Client: The target is phosphopantetheine adenylyltransferase: MPKVAVGGTFQYLHDGHARLIEKAFEIAGDGKVYIGLTSDEMLQKNHSIDNYENRRVRLLEYIDEMEIPKEKYEITRLNDPCGPTVEEDFDYIVVSPETYPVALKINRIREKKGKNPLEIVYVEYVMAEDGTPISSTRIAKGEIDRHGKMKRESQA

The starting minibinder is: SMSQAEIKAEIEKKRQEALKLIEELRNGPDAPKEERRKKFLEINRIMGEVLEEFGDNEFGKAFLDEIYVLSAEAGKQ

Here is the predicted structure of the unmutated complex.
């Protein structure tokens, strides 16, 4: 049974996050997805990021809308960037443009510990309306919405 | 310490190694799963080296962005 890791802050739950989550469940099949959600302590009180519990509730609702049974996944709090994947025998880690550096670092740490590397699954970019990738940074700047549609500069 | 020219040359060498593996994956979508898995793991190892050694260098960043996209495309097969 595949044991699949995926992590993130999931602040804006944009279409790139949807693709990431879908891929994680596709890879898991009959297995289980372990979603690491960054703690507030990891984020150093970033004012533009909602607190852990609010992000967790929205993530649960988001996955529920995808009609995925709760027994197929588990959300765990991450207090450090690497989480449990440096020690535990996960099969896959699914990454996005925002998270792939962490997975590369995890495999470097695992190698130093004499452990097998995780298989890293790279999710393709989801493009915004202007043909460039959706990202949390662009949403935070007000350039696009969660679906990659262009926004006016100032918020009304 | 390495000069910028030496850094660029080392990253280019790693880029050619990664691209060769990607081409093999693209040309062999029906190869045995374990054979394909080993190639992805080797690409990941190369990316990890570049991130660790040259992650703040503009050529290292460009390498990582390029290989990410190509790896994602190869993994769809």
């Amino acid at each position: 049974m595949p044991k699949v890791a995926v992590g993130g802050t999931f602040q804006y739950l944009h279409d790139g996050h949807a693709r990431l989550i879908e891929k994680a469940f596709e890879i898991a099949g009959d297995g289980k997805v372990y979603i690491g959600l960054t703690s507030d302590e990891m984020l150093q009180k970033n004012h533009s990021i909602d607190n852990y519990e609010n992000r967790r509730v929205r993530l649960l609702e988001y996955i529920d809308e995808m009609e995925i049974p709760k027994e197929k996944y588990e959300i765990t709090r991450l207090n450090d960037p690497c989480g449990p994947t440096v020690e535990e025998d996960f099969d896959y880690i699914v990454v996005s443009p925002e998270t792939y550096p962490v997975a590369l670092k995890i495999n470097r740490i695992r190698e130093k510990k004499g452990k097998n590397p995780l298989e890293i699954v790279y999710v393709e970019y989801v493009m915004a309306e202007d043909g460039t990738p959706i990202s949390s940074t662009r949403i935070a700047k007000g350039e696009i919405d969660r679906h990659g549609k262009m926004k006016r500069e100032s918020q009304a | 310490s390495m000069s910028q020219a030496e850094i660029k040359a080392e990253i280019e060498k790693k880029r050619q190694e990664a691209l060769k593996l990607i081409e093999e994956l693209r040309n062999g979508p029906d190869a045995p799963k374990e054979e394909r898995r080993k190639k992805f793991l080797e690409i990941n190892r190369i990316m990890g080296e570049v991130l660790e050694e040259f992650g703040d260098n503009e050529f290292g960043k460009a390498f990582l962005d390029e290989i990410y996209v190509l790896s994602a495309e190869a993994g769809k097969q």

Consultant: Every structure and outcome here is a computed prediction, with no experimental confirmation.

Client: If we put glutamine in place of the binder's Asn44, do we lose affinity?

Consultant: No, predicted affinity is kept. Asn44, on helix 2, rests against the target's Ile120 and hydrogen-bonds to its Tyr122. The longer glutamine keeps only Ile120. Elsewhere some packing is lost, while binder Arg45 gains a salt bridge to target Glu111, so the changes may cancel. The starting design remains our template, the best so far.

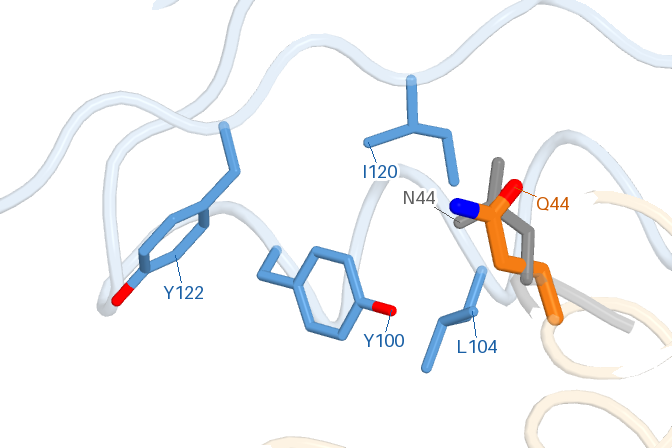
Glutamine (orange) in place of binder Asn44 (gray), with target Tyr100, Leu104, Ile120 and Tyr122 in blue. These views use one predicted model apiece and draw its polar contacts as dashes; the discussion ignores those that don't recur across predictions.

Client: Is binding gained or reduced with glutamate in place of Ala72?

Consultant: Gained, in the prediction. On helix 3, alanine touches the target's Tyr122 and Glu124, whereas glutamate touches only Tyr122. Binder Asn44 also moves its hydrogen bond from target Tyr122 to Tyr100. The binder may be settling differently, though the contacts give no clear cause. This variant becomes the template.

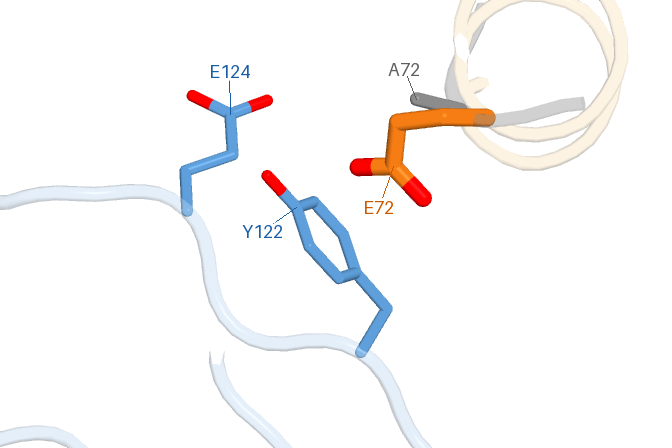
Glutamate in place of Ala72 near target Tyr122 and Glu124, with the old binder laid onto the new pose.

Client: Would tyrosine in place of Leu51 make binding weaker than the template's, or stronger?

Consultant: Much weaker, by prediction. Leu51, on helix 2, lies against the target's nonpolar Pro101 and Leu104. With tyrosine, the binder cannot be placed reliably. The larger, polar-tipped ring probably fits this patch poorly.

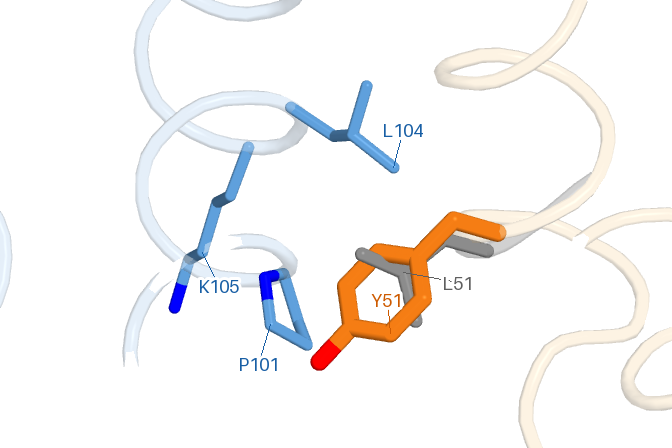
Tyrosine in place of Leu51, with target Pro101, Leu104 and Lys105.

Client: Does glutamine in place of Glu53 strengthen the binder's hold?

Consultant: No, modelled binding stays roughly where it was. This helix 2 glutamate only grazes the target's Arg108, and glutamine makes no lasting contact, so the charge seems to matter little. The template keeps Glu53.

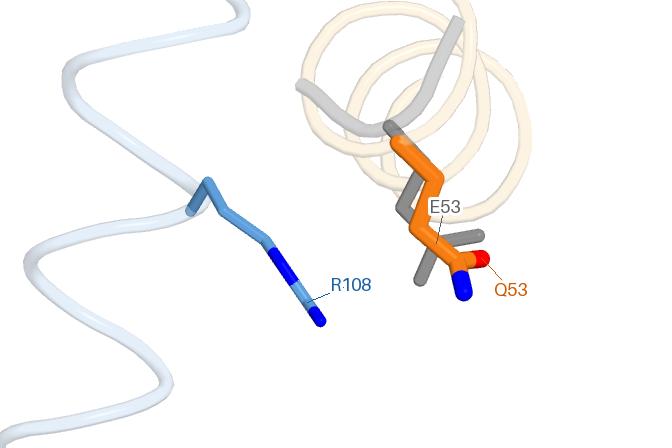
Glutamine in place of Glu53, with target Arg108.

Client: If we put serine in place of Lys76, do we lose affinity?

Consultant: Yes, predicted affinity falls. Lys76 reaches from helix 3 to form a salt bridge with the target's Glu124. Serine finds no steady partner, presumably because it is short and uncharged. Lysine stays.

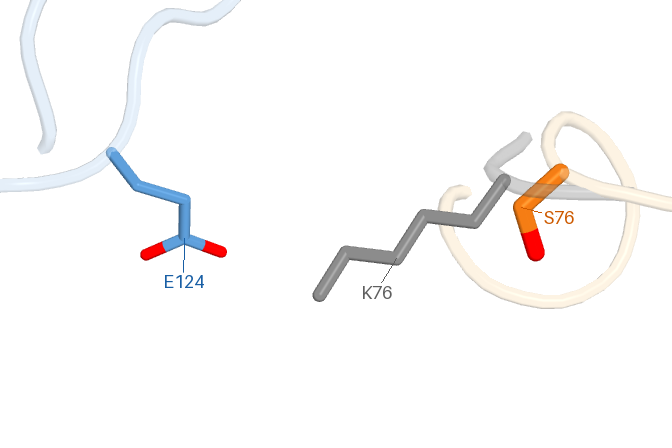
Serine in place of Lys76, with target Glu124.

Client: Is binding gained or reduced with isoleucine in place of Glu49?

Consultant: Gained, as computed. This helix 2 position trades a salt bridge with the target's Arg108 for packing against the same residue. Binder Leu51 also picks up target Lys105, while binder Glu52 stops packing against Arg108 but has a salt bridge to it. Arginine has a hydrocarbon stem, and covering it may be worth more than another exposed charge pair. Ile49 joins Glu72 in the template.

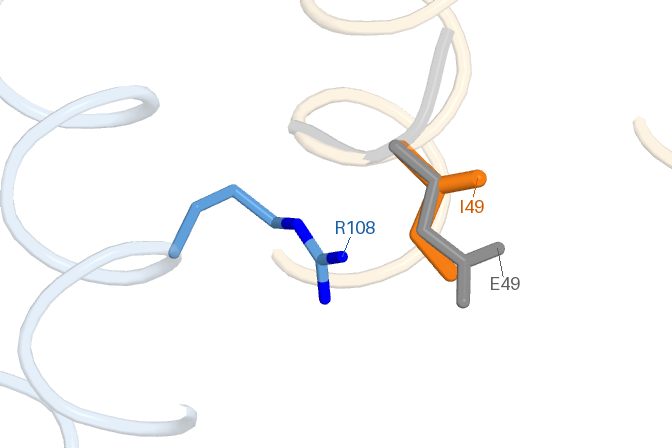
Isoleucine in place of Glu49, with target Arg108.

Client: Would proline in place of Leu51 bind weaker, or stronger?

Consultant: Far weaker is the prediction. Leucine's contacts with target Pro101, Leu104 and Lys105 disappear, and binder Tyr68 loses its hydrogen bond to target Tyr122. Proline lacks the backbone hydrogen that a helix uses for bonding, so it may also distort helix 2.

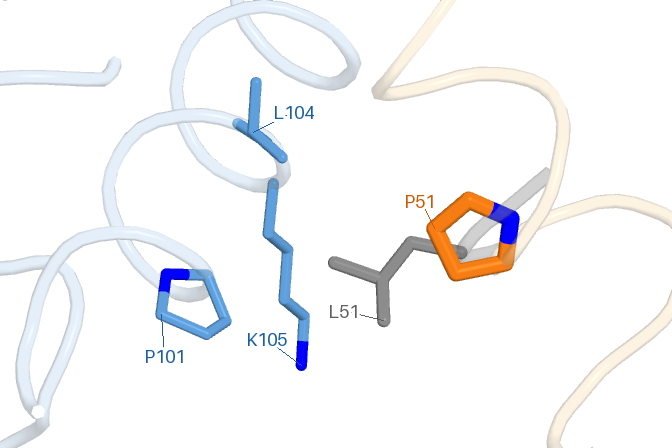
Proline in place of Leu51, with target Pro101, Leu104 and Lys105.

Client: Does glutamine in place of Glu52 tighten the hold on the target?

Consultant: No, predicted binding gets much weaker. Glu52, on helix 2, forms salt bridges with the target's Arg108 and Lys112, and the variant has no dependable bound arrangement. Glutamine is nearly the same size but neutral, which points to the negative charge as what matters.

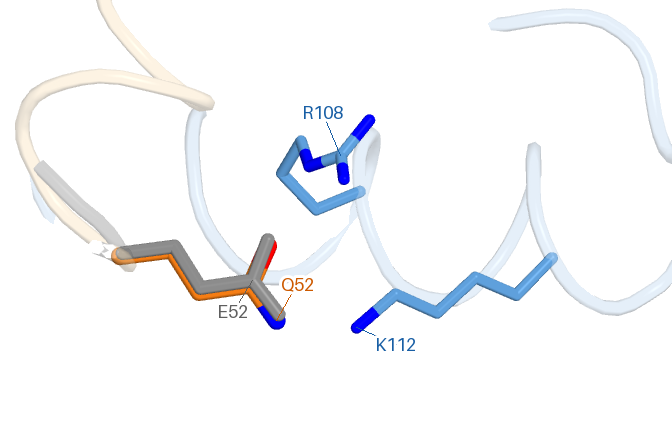
Glutamine in place of Glu52, laid onto the template's pose beside target Arg108 and Lys112.

Client: If we put phenylalanine in place of Glu52, do we lose affinity?

Consultant: Yes, computed affinity falls sharply. The ring lies against the target's Lys105 and Arg108, but the salt bridges are gone, and binder Ile49 loses its contact with Arg108. Packing apparently cannot replace charge here.

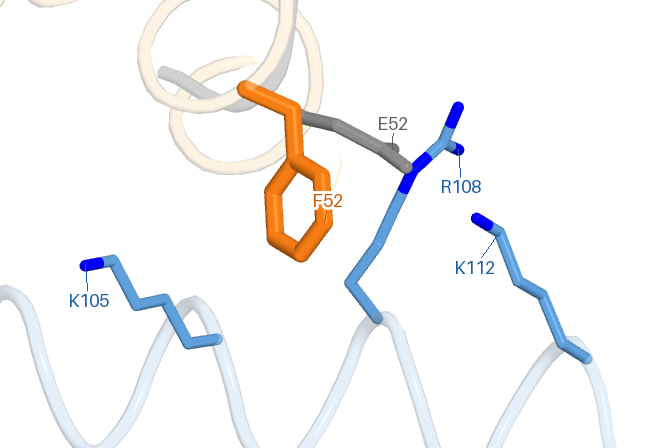
Phenylalanine in place of Glu52, with target Lys105, Arg108 and Lys112.

Client: Is binding gained or reduced with tryptophan in place of Glu52?

Consultant: Greatly reduced, in the prediction, and the binder's position becomes uncertain. Aromatic rings can interact favorably with positive side chains, but tryptophan seems no substitute for an acid between target Arg108 and Lys112. Glu52 stays.

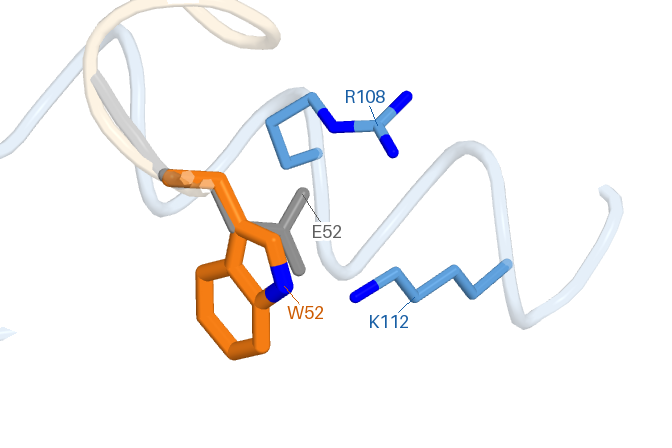
Tryptophan in place of Glu52, laid onto the template's pose beside target Arg108 and Lys112.

Client: Would tryptophan in place of Gly48 bind weaker than the template, or stronger?

Consultant: It is expected to be much weaker. Gly48, on helix 2, just brushes the target's Leu104 and Arg108, and no convincing complex emerges with tryptophan. Having no side chain probably lets the helices approach closely, whereas a bulky ring would hold them apart.

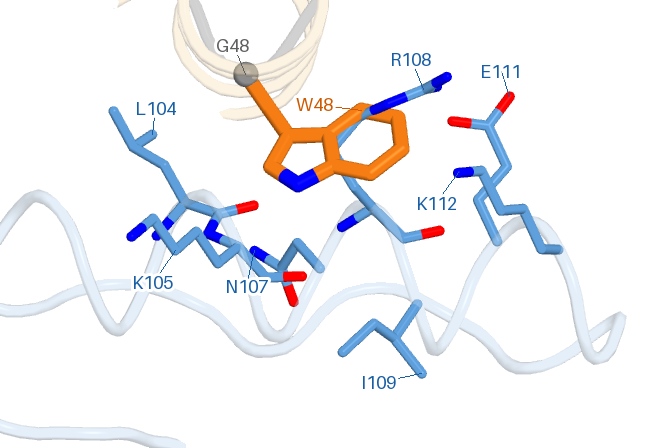
Tryptophan in place of Gly48, laid onto the template's pose among target residues including Leu104 and Arg108.

Client: Does aspartate in place of Leu51 strengthen binding?

Consultant: No, modelled binding gets weaker. Aspartate gives up the target's Pro101 and Leu104 and only skims Lys105, while binder Asn44 also loses touch with Leu104. A short, charged side chain is probably poor cover for this nonpolar surface.

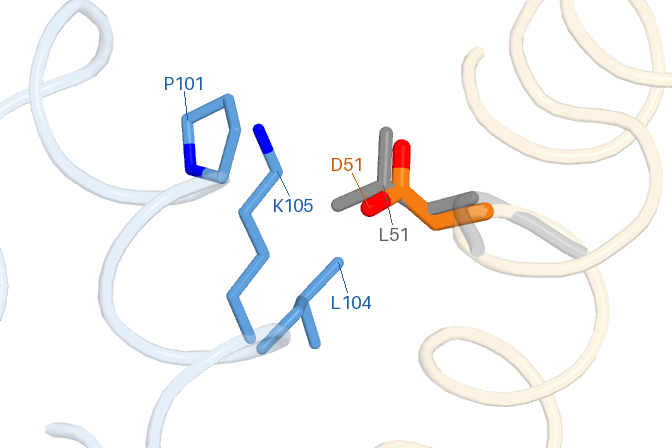
Aspartate in place of Leu51, with target Pro101, Leu104 and Lys105.

Client: If this round puts lysine in place of Arg45, do we lose affinity?

Consultant: Yes, predicted affinity falls. From helix 2, both side chains touch the target's Glu111 and form a salt bridge with it, and lysine even avoids arginine's closeness to the like-charged target Arg108. The contacts don't explain the loss. Arginine stays.

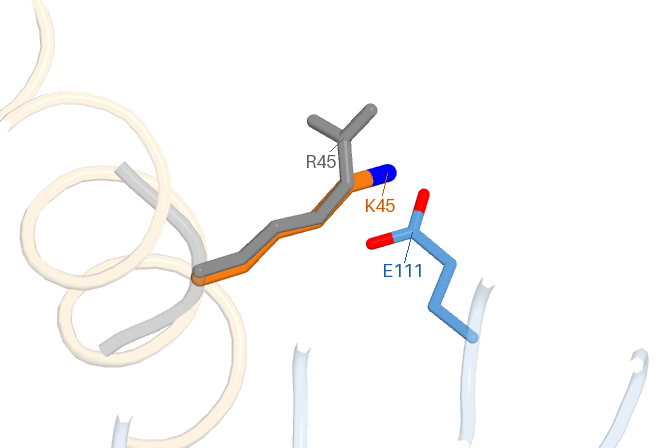
Lysine in place of Arg45, with target Glu111.

Client: Is binding gained or reduced with asparagine in place of Arg37?

Consultant: Sharply reduced, as computed. Arg37, on helix 2, lies along the target's Glu119 and pairs with its charge. The variant has no trustworthy placement, plausibly because asparagine offers neither the reach nor the charge for that salt bridge.

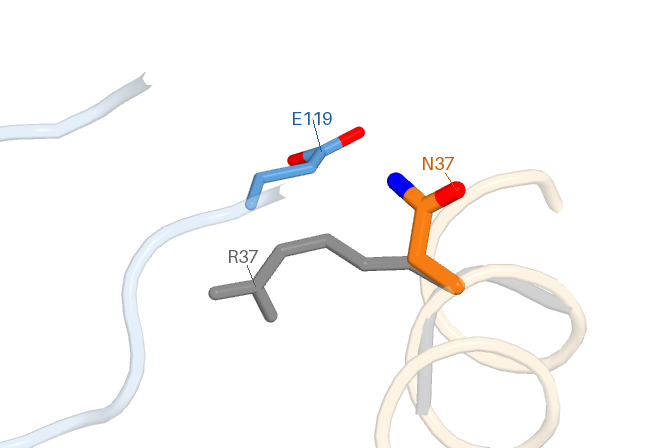
Asparagine in place of Arg37, laid onto the template's pose beside target Glu119.

Client: Would tyrosine in place of Met47 bind weaker, or stronger?

Consultant: Far weaker, by prediction. Met47, on helix 2, nestles against the target's Tyr100 and Leu104, and with tyrosine the binding mode is unresolved. Flexible methionine can probably follow a surface that a rigid ring cannot.

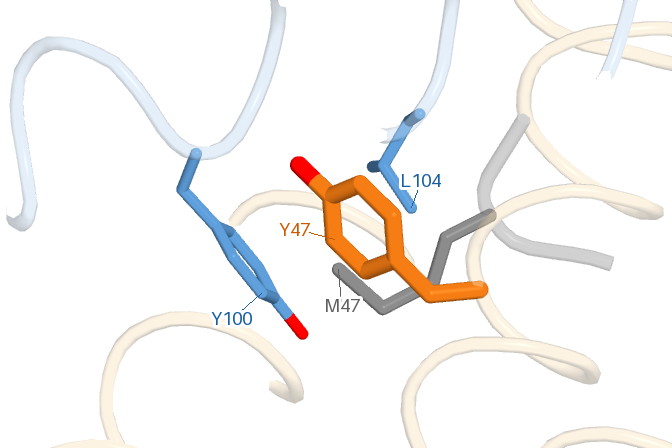
Tyrosine in place of Met47, with target Tyr100 and Leu104.

Client: Does valine in place of Asn44 strengthen the binder's grip?

Consultant: No, predicted binding gets much weaker, with no reliable fit to the target. In this template, Asn44 hydrogen-bonds to target Tyr100 and touches Leu104 and Ile120. Valine's branched side chain cannot hydrogen-bond. Since glutamine is tolerated in the starting design, the position may prefer an amide, or a side chain that is slim near the backbone.

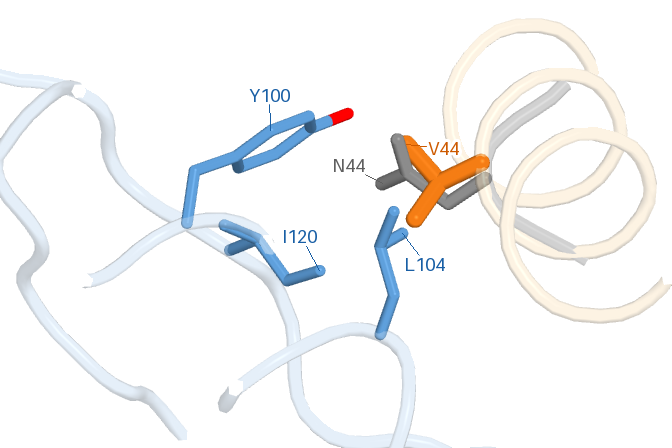
Valine in place of Asn44, laid onto the template's pose beside target Tyr100, Leu104 and Ile120.

Client: If we put glutamate in place of Leu51, do we lose affinity?

Consultant: Yes, computed affinity drops steeply. Leucine's packing against target Pro101, Leu104 and Lys105 is lost, and glutamate makes no stable contact, even with the lysine. The patch again seems to want a nonpolar partner, though it is unclear why aspartate costs less.

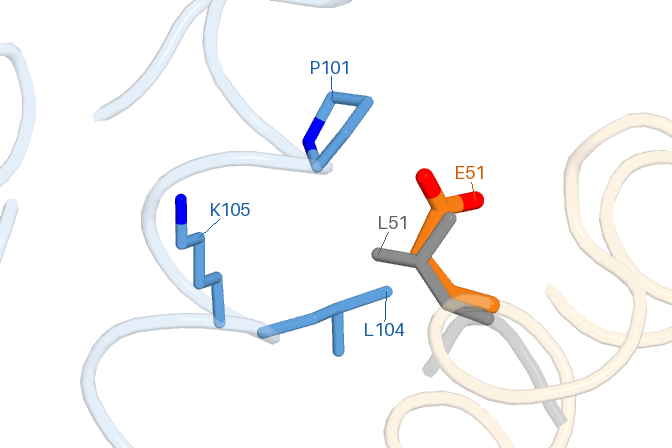
Glutamate in place of Leu51, with target Pro101, Leu104 and Lys105.

Client: Is binding gained or reduced with arginine in place of Tyr68?

Consultant: Gained, in the prediction. On helix 3, arginine lies against the target's Tyr100 and Tyr122 and hydrogen-bonds to Tyr122, just as tyrosine does, so the contacts alone don't explain it. Its flat, positive tip may interact well with those aromatic rings. The substitution enters the template.

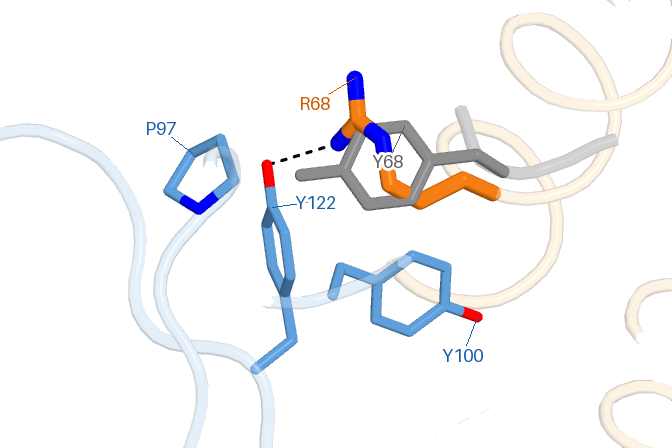
Arginine in place of Tyr68, with target Pro97, Tyr100 and Tyr122.

Client: Which design comes out best overall?

Consultant: The one carrying Ile49, Arg68 and Glu72. It has a confidently modelled interface and is predicted to bind far better than the starting design: SMSQAEIKAEIEKKRQEALKLIEELRNGPDAPKEERRKKFLEINRIMGIVLEEFGDNEFGKAFLDEIRVLSEEAGKQ

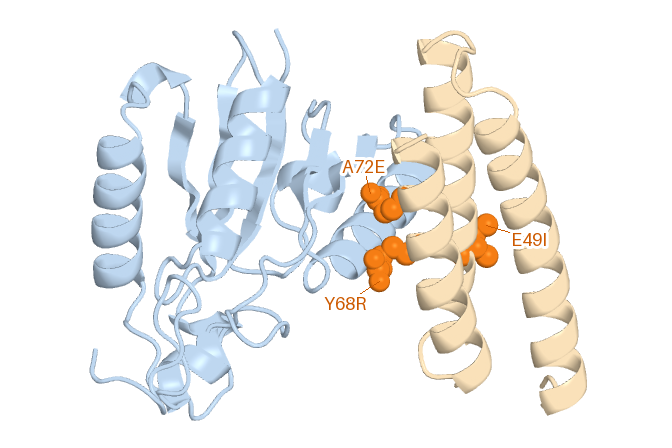
The final complex, with the target pale blue, the binder pale orange and side chains that differ from the start as orange spheres.

Client: So what does this target want from a binder?

Consultant: The predictions favor a helix 2 that combines close nonpolar packing with matched charges. Binder Met47 and Leu51 cover the target's Tyr100, Pro101 and Leu104, with little apparent room at Gly48 and an amide preferred at position 44. Position 52 favors an acid facing target Arg108 and Lys112, while position 49 does better with isoleucine against Arg108. Arginines at 37 and 45 meet target Glu119 and Glu111.

On helix 3, they favor Arg68 against target Tyr100 and Tyr122, Glu72 beside Tyr122, and Lys76 paired with target Glu124. They argue against the aromatic rings tried at binder positions 47, 48, 51 and 52, proline or acids at 51, valine at 44, lysine at 45, and removing the charge at 37, 52 or 76.